# Fitting a nanobody to ribosomal protein bS20

A helical surface that mixes greasy and charged side chains poses a chemical problem: a binder must cover the nonpolar parts without stranding the charges away from water. The target here was small ribosomal subunit protein bS20 from Chloroflexota, and the binder was a nanobody. Every structure and binding effect described was predicted by computation, not measured.

Target: MPNRKQGNKAARTAERKRLRNRLVRRSVKTLVTKAKSAVDAREESAYQKTKLAISSVDKAVSKGVIHRNKGARLKSLLMRNLGKGQGATG

Starting nanobody: QVQLQESGGGLVQAGGSLRLSCAASGTTISTYNSGWYRQAPGKEREFVAAIYRDGWTIYADSVKGRFTISRDNAKNTVYLQMNSLKPEDTAVYYCAVSTSNFPSRRGYDYWGQGTQVTVSS

Modelled complex:
Amino acid sequence: MPNRKQGNKAARTAERKRLRNRLVRRSVKTLVTKAKSAVDAREESAYQKTKLAISSVDKAVSKGVIHRNKGARLKSLLMRNLGKGQGATG
Amino acid sequence: QVQLQESGGGLVQAGGSLRLSCAASGTTISTYNSGWYRQAPGKEREFVAAIYRDGWTIYADSVKGRFTISRDNAKNTVYLQMNSLKPEDTAVYYCAVSTSNFPSRRGYDYWGQGTQVTVSS
């Protein structure tokens, strides 16, 4: 068992990691929501916001904050939404 | 004067393939985001595929996995490779370009005149 001093440092390190992971997940959710909203509103920035959201998903997967399968699902959804937003008429 | 000319349409059996071309003149195609749209009789024009200036591509759900958009900057041309064609792919296909990163359906700068694709069962 770790001694009291080592245990306290390990607990603080684990807490910092939990907080970081929560912030990353929250940031990804925010960017995904903003990308979808921009597509729905037909904003000029929808393409750039979609790319930003996809990048944030990839980074979260690389950091192990989001599972690979969830990342793939989110990216597929983002690309599908962008395609629907391109419209059917000119 | 910017012009877009589609070619490569025609009659094809279901399951077949066609490659559409969109040759640009009076401009450099790589400075635009480019897209393919189609319109079947009695229906609204619908999005098929787009390729952005940076090469990023997107597709409508109905064509994903069967169609591939690409660009050849040296030939100033955008392509649509259409594989595993179905009768519901029958339409006039239009290419369009825009300086906008996310053009609305009315926001495209230039449109081609269209090429007919007919897929028989």
């Amino acid at each position: 068992m770790p001694n009291r001093k080592q245990g306290n440092k390990a607990a603080r390190t684990a807490e910092r990691k939990r907080l970081r992971n929560r912030l990353v997940r929250r940031s990804v959710k925010t960017l995904v929501t903003k990308a979808k909203s921009a597509v729905d509103a037909r904003e000029e920035s929808a393409y750039q916001k979609t790319k930003l959201a996809i990048s944030s998903v990839d980074k979260a997967v690389s950091k192990g904050v989001i599972h690979r399968n969830k990342g793939a699902r989110l990216k597929s959804l983002l690309m599908r939404n962008l395609g629907k937003g391109q419209g059917a008429t000119g | 004067q910017v012009q877009l000319q589609e070619s490569g349409g025609g009659l094809v059996q279901a399951g077949g393939s066609l490659r559409l071309s969109c040759a640009a003149s009076g401009t450099t195609i790589s400075t635009y985001n480019s897209g393919w749209y189609r319109q079947a009789p009695g229906k609204e024009r619908e999005f098929v595929a787009a390729i952005y200036r940076d090469g990023w591509t997107i597709y409508a759900d109905s064509v994903k996995g069967r169609f591939t958009i690409s660009r050849d900057n040296a030939k100033n041309t955008v392509y649509l490779q259409m594989n595993s064609l179905k009768p519901e792919d029958t339409a006039v296909y239009y290419c369009a370009v825009s300086t906008s990163n996310f053009p609305s359906r009315r926001g495209y700068d230039y449109w081609g005149q269209g090429t007919q694709v007919t897929v028989s069962s």

Numbering runs sequentially along each chain, with no antibody scheme. In the starting model, the nanobody's CDR2 loop lay against target Y47, K51, I54, M79 and L82, while CDR3 reached V39, R42, E44 and Q86. Each mutant carried replacements in the nanobody and was compared with the current lead, initially the starting design.

## W56->F and I58->L

In CDR2, W56 rested on target Y47, K51, I54, M79 and L82, and I58 on L82. The modelled interface improved, and this mutant became the current lead. F56 gave up L82, while L58 covered M79, L82 and G83. The pair may have shared the hydrophobic patch more comfortably, though neither replacement was tested alone.

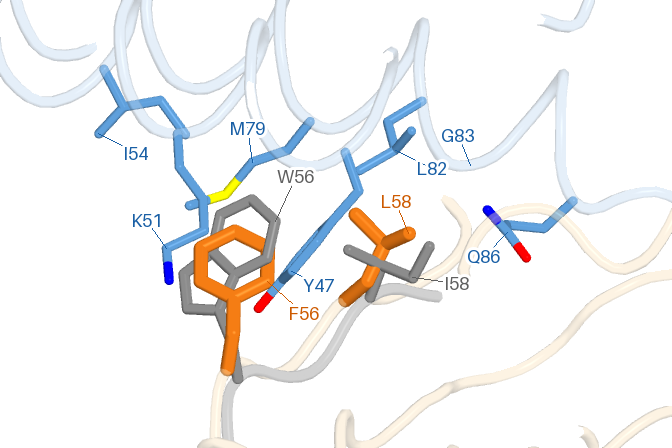
W56->F and I58->L with target Y47, M79 and L82 (old side chains gray, new ones orange, target blue). Dashes in these pictures mark polar contacts in a single prediction; some don't hold up in repeat predictions, and the text doesn't count them.

## D54->E, F56->Y and S100->D

D54 hydrogen-bonded to target Y47 and formed a salt bridge with K51, F56 sat on the hydrophobic patch, and S100 in CDR3 hydrogen-bonded to target E44. Predicted affinity fell sharply, and no reliable pose emerged. Possible causes included a carboxylate facing E44 and a hydroxyl on the greasy patch.

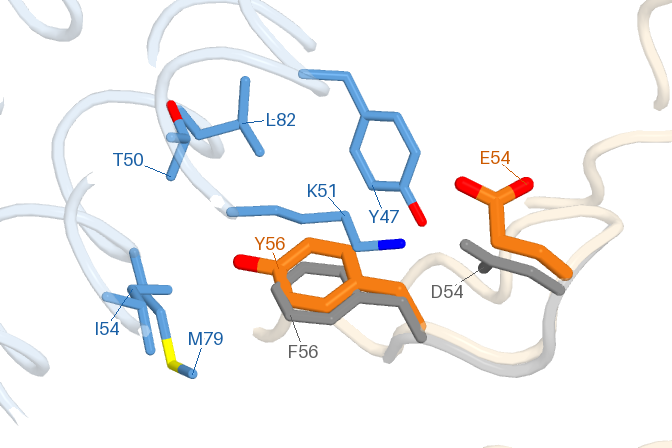
Overlay of F56->Y and D54->E with target Y47, K51 and M79.

## Y52->W, N101->D and S104->G

Y52 in CDR2 lay on target Y47 and hydrogen-bonded to Q86. In CDR3, N101 touched Y47 and bonded through its backbone to E44, and S104 bonded to the backbone of G85.

Predicted binding was improved, and all three replacements were carried forward. W52 traded its hydrogen bond for packing across target Y47, L82 and Q86. D101 added a hydrogen bond to Q48, while G104 only grazed the target. Broader ring coverage and the new polar contact plausibly outweighed the lost bonds.

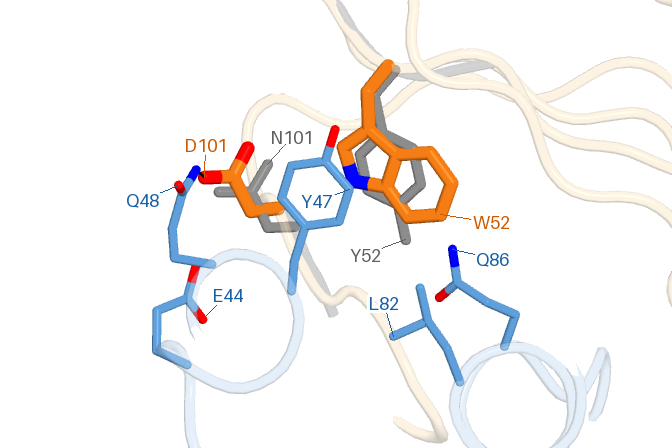
Y52->W and N101->D with target Y47, Q48, L82 and Q86.

## D54->Y and G104->Q

D54 paired with target K51, and G104 skimmed R42 and the stretch around Q86. The modelled interface deteriorated badly, leaving the placement uncertain. Tyrosine could not supply the salt bridge, and glutamine may have crowded CDR3.

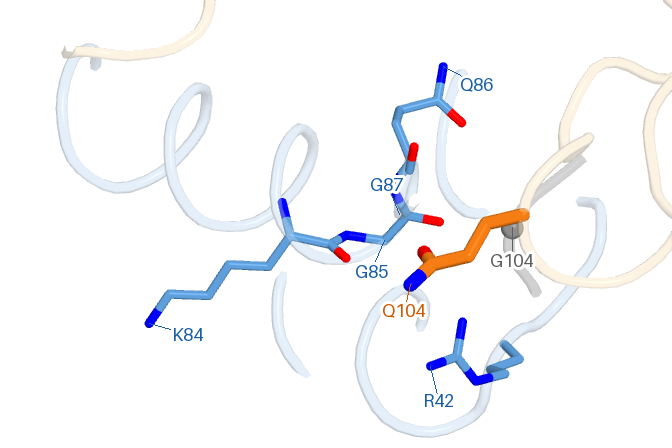
Overlay of G104->Q with target R42, G85 and Q86.

## F56->Y and Y108->A

F56 contacted target Y47, I54 and M79, whereas Y108 in CDR3 just brushed Q86. These replacements were expected to hurt greatly, and no trustworthy complex resulted. Burying a hydroxyl may have been costly, as may losing a ring that supported CDR3.

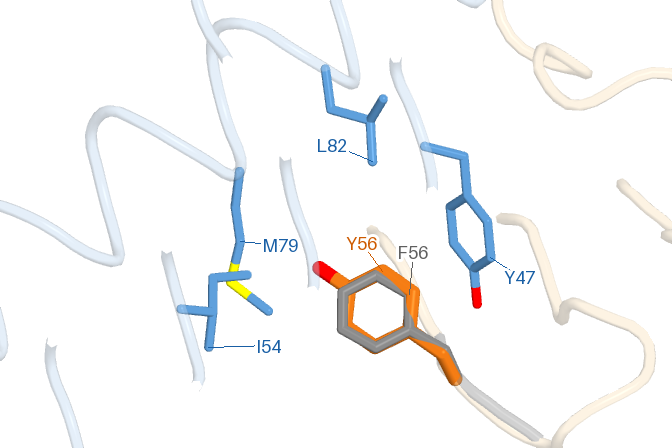
Overlay of F56->Y with target Y47, I54 and M79.

## L58->F and D101->I

L58 leaned on target M79 and L82, and D101 engaged E44, Y47 and Q48. Predicted binding was greatly reduced, with no dependable pose. Isoleucine could not hydrogen-bond to Q48, and phenylalanine was perhaps too bulky for the leucine's space.

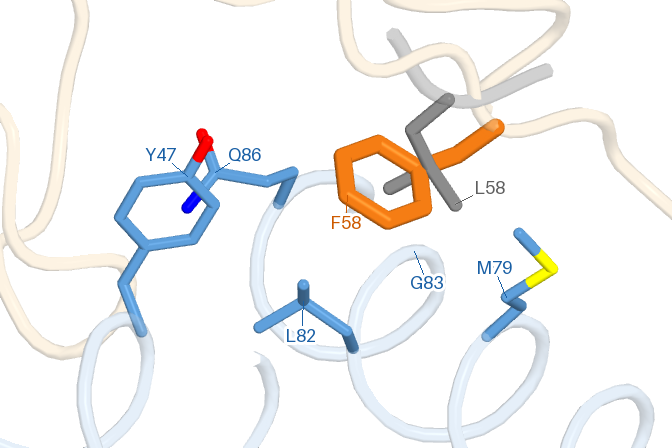
L58->F with target M79, L82 and G83.

## D54->Y, G104->S and R106->L

D54 bonded to target Y47 and K51, G104 made glancing contacts, and R106 in CDR3 had no consistent partner. Predicted affinity dropped steeply and the pose became uncertain. Serine had been accommodated at 104 earlier, making the lost salt bridge a likelier suspect.

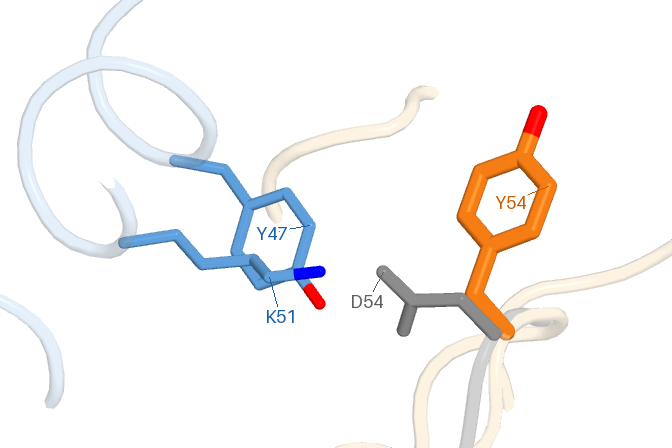
Overlay of D54->Y with target Y47 and K51.

## W52->F and P103->H

W52 spanned target Y47, L82 and Q86, while P103 in CDR3 scarcely met Q86. The modelled interface deteriorated severely, with no settled arrangement. The smaller ring probably covered less surface, and removing proline may have loosened the loop.

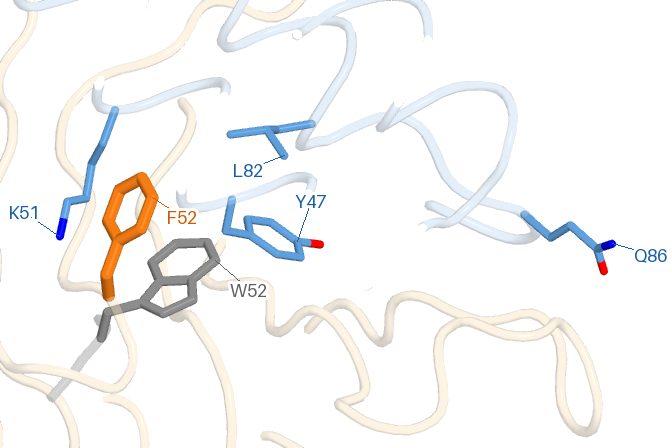
W52->F with target Y47, L82 and Q86.

## G104->F and R105->Q

G104 lay lightly against the target, and neighbouring R105 pressed on target R42, a like charge. Predicted binding was much reduced, and the mutant could not be placed reliably. Any relief of repulsion may have been overwhelmed by putting a ring where glycine had been.

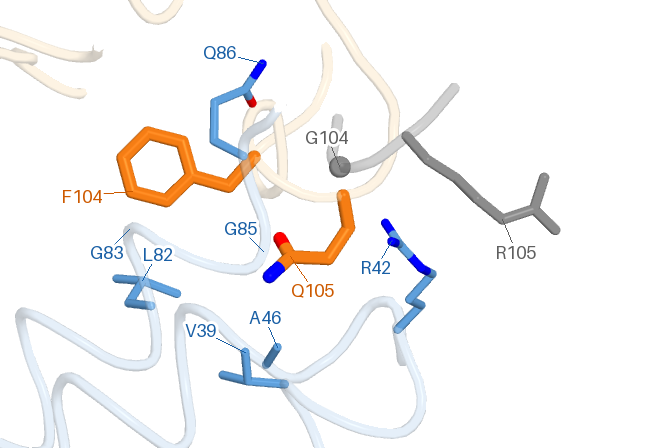
G104->F and R105->Q with target R42, G85 and Q86.

## S100->R and R105->A

S100 hydrogen-bonded to target E44, and R105 still faced target R42. Predicted affinity rose substantially, making this mutant the current lead.

R100 formed a salt bridge with E44. A105 packed on target G87 and made backbone-to-backbone hydrogen bonds with Q86 and A88. Binder G104 gained a backbone bond to Q86, although framework Y37 lost contact with A88. Together, the replacements apparently moved positive charge from a repulsive setting to an attractive one and let the backbones approach.

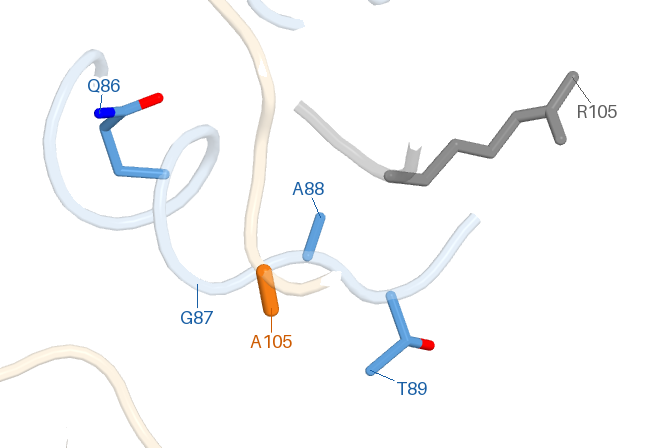
Overlay of R105->A with target Q86, G87 and A88.

## F56->L and A105->V

F56 covered target Y47, I54 and M79, and A105 paired with the target backbone. This combination was expected to hurt considerably and gave no credible pose. Leucine lacked the flat ring, and branched valine may have obstructed the backbone pairing.

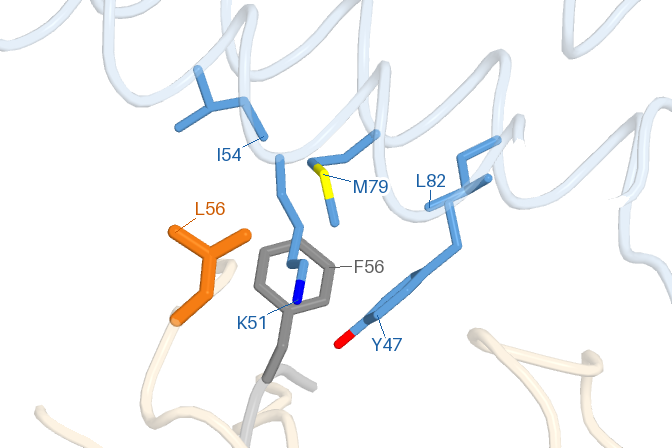
F56->L with target Y47, I54 and M79.

## D101->Y and F102->H

D101 hydrogen-bonded to target Q48, while F102 in CDR3 nestled among V39, R42, E44, A46, L82, G85 and Q86. Predicted affinity fell a long way, with no clear docking position. Histidine was probably too polar for that niche, and tyrosine may have disturbed the adjoining bonds.

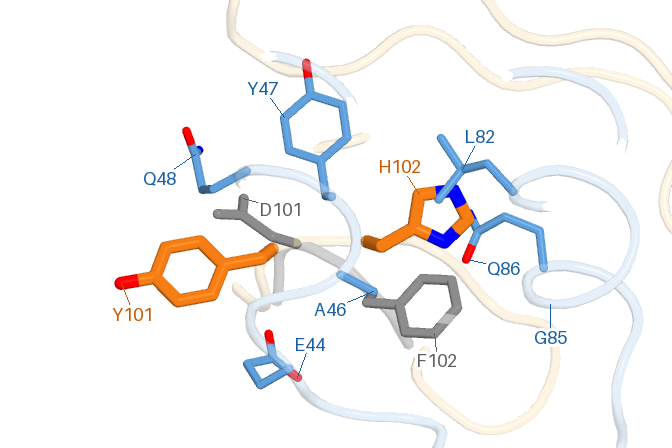
Overlay of F102->H and D101->Y with target A46, Q48 and L82.

## D54->S, F56->I and G104->E

D54 paired with target K51, F56 covered the hydrophobic patch, and the G104 backbone bonded to target Q86. The modelled interface deteriorated drastically, and its geometry was unresolved. Losing the charge, the ring or glycine's flexibility could each have been responsible.

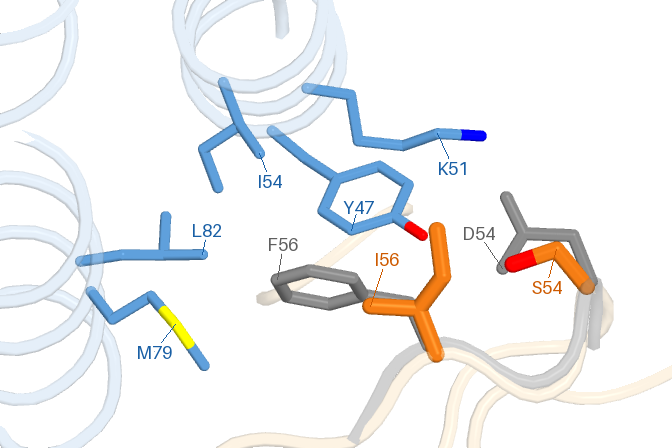
Overlay of F56->I and D54->S with target Y47, K51 and I54.

## F56->L and R106->H

F56 touched target Y47, I54 and M79, and R106 now rested on target T89. Predicted binding was strongly reduced.

L56 no longer reached I54, while H106 bonded to the backbone of target R42 and packed on E44. Binder F47 lost contact with G83, D61 lost its packing on R80, and A105 lost its bond to Q86. These scattered losses suggested a shift that one new hydrogen bond could not repay.

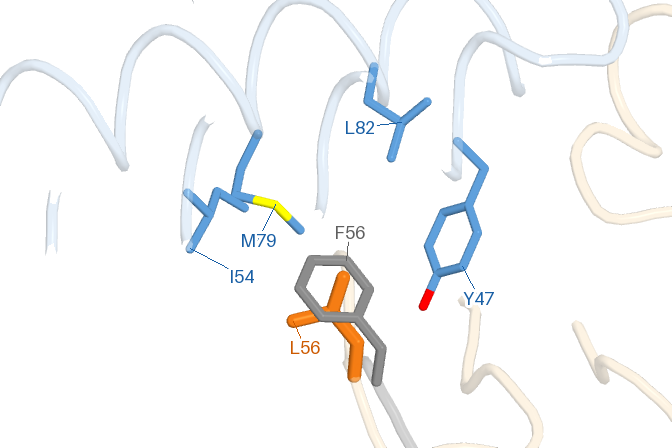
F56->L with target Y47, I54 and M79.

## F102->L and Y108->P

F102 occupied the niche by target V39 and L82, and Y108 hydrogen-bonded to target Q86. Predicted affinity plunged, and no convincing pose remained. Leucine may have underfilled the niche, while proline removed the hydroxyl and could have distorted CDR3.

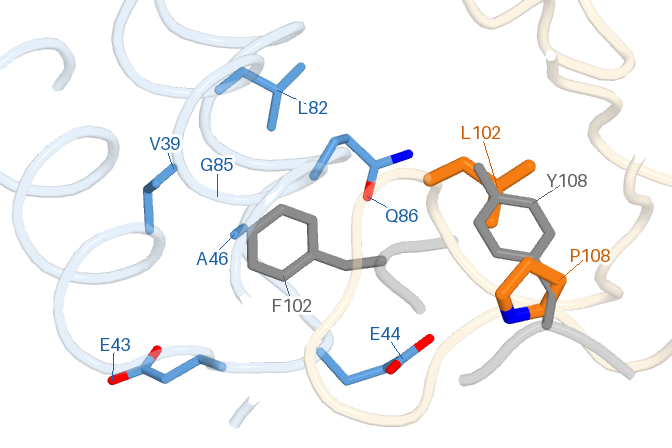
Overlay of F102->L and Y108->P with target V39, L82 and Q86.

## F56->V and T57->N

F56 sat on the hydrophobic patch, and its neighbour T57 grazed target M79. The modelled interface deteriorated. The nanobody adopted another pose, in which neither new residue kept a stable contact. Valine was probably too short to anchor CDR2.

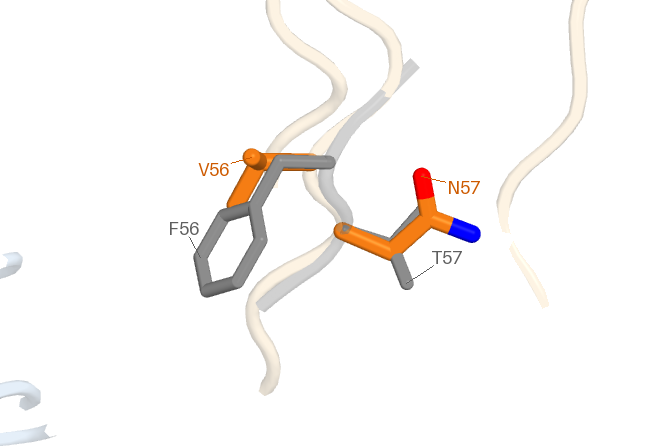
Overlay of F56->V and T57->N.

## D54->G, R100->H and A105->G

D54 and R100 formed salt bridges with target K51 and E44, respectively, and A105 bonded to Q86 and A88. Predicted binding was reduced by a wide margin. In a changed pose, G54 and H100 had no lasting partners, and G105 paired with the backbone of target E44 and Y47. The salt bridges had perhaps helped fix the orientation.

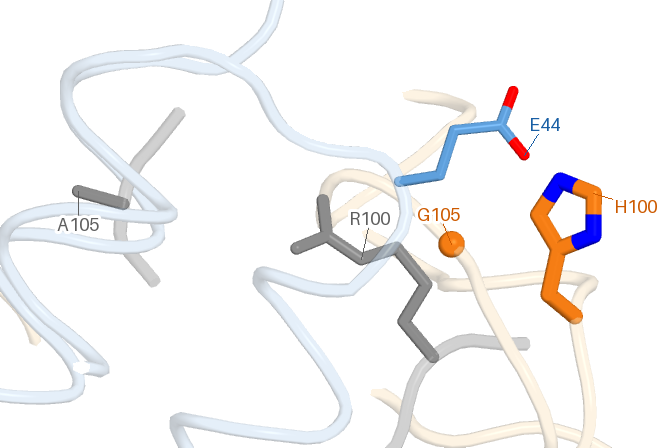
Overlay of A105->G and R100->H with target E44.

## T57->I and D101->G

T57 made slight contact with target M79, while D101 engaged E44, Y47 and Q48. The pair was expected to hurt badly, and the pose was indeterminate. Glycine removed the side chain that bonded to Q48 and may have left CDR3 too flexible.

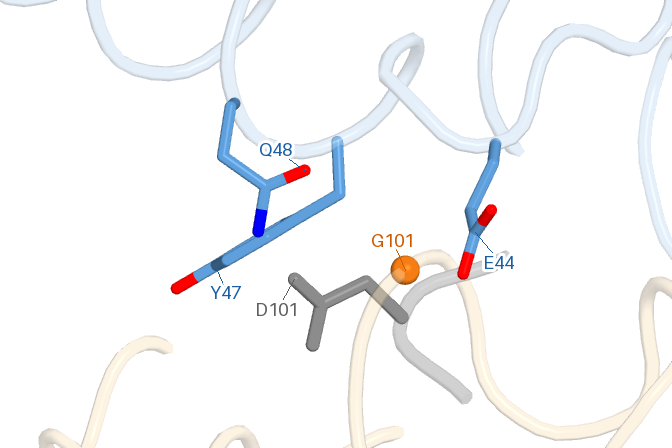
D101->G with target E44, Y47 and Q48.

## What this target wants from a binder

The best design came from S100->R and R105->A, added to W56->F, I58->L, Y52->W, N101->D and S104->G. Its modelled interface was confident and far better than the starting one.

Final nanobody: QVQLQESGGGLVQAGGSLRLSCAASGTTISTYNSGWYRQAPGKEREFVAAIWRDGFTLYADSVKGRFTISRDNAKNTVYLQMNSLKPEDTAVYYCAVSTRDFPGARGYDYWGQGTQVTVSS

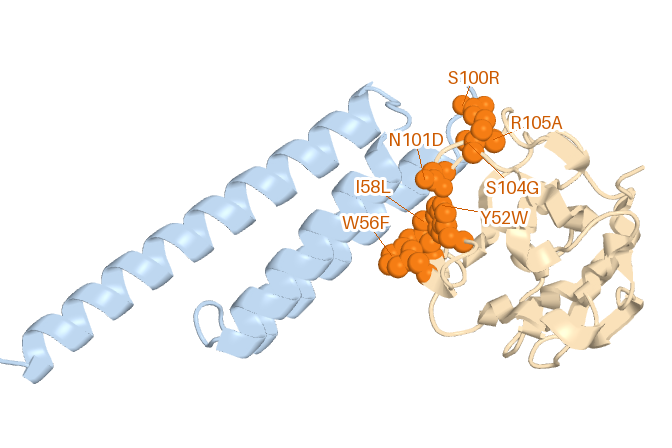
The final complex, with the target pale blue, the nanobody pale orange and changed side chains as orange spheres.

Because replacements always came in groups, individual preferences remained inferences. The predictions favored hydrophobic cover of target Y47, I54, M79 and L82 by binder W52, F56 and L58, with F102 filling the niche beside V39. Around this core they favored complementary polar pairs: binder D54 with target K51, R100 with E44, D101 with Q48, and framework D61 with R80.

Near target Q86, the models favored small residues, G104 and A105, whose backbones could bond directly to the target, supported by binder Y37, F47 and Y108. They argued against a positive charge facing target R42, bulk at binder positions 104 and 105, aliphatic or hydroxyl-bearing replacements for F56, and giving up D54, D101 or F102.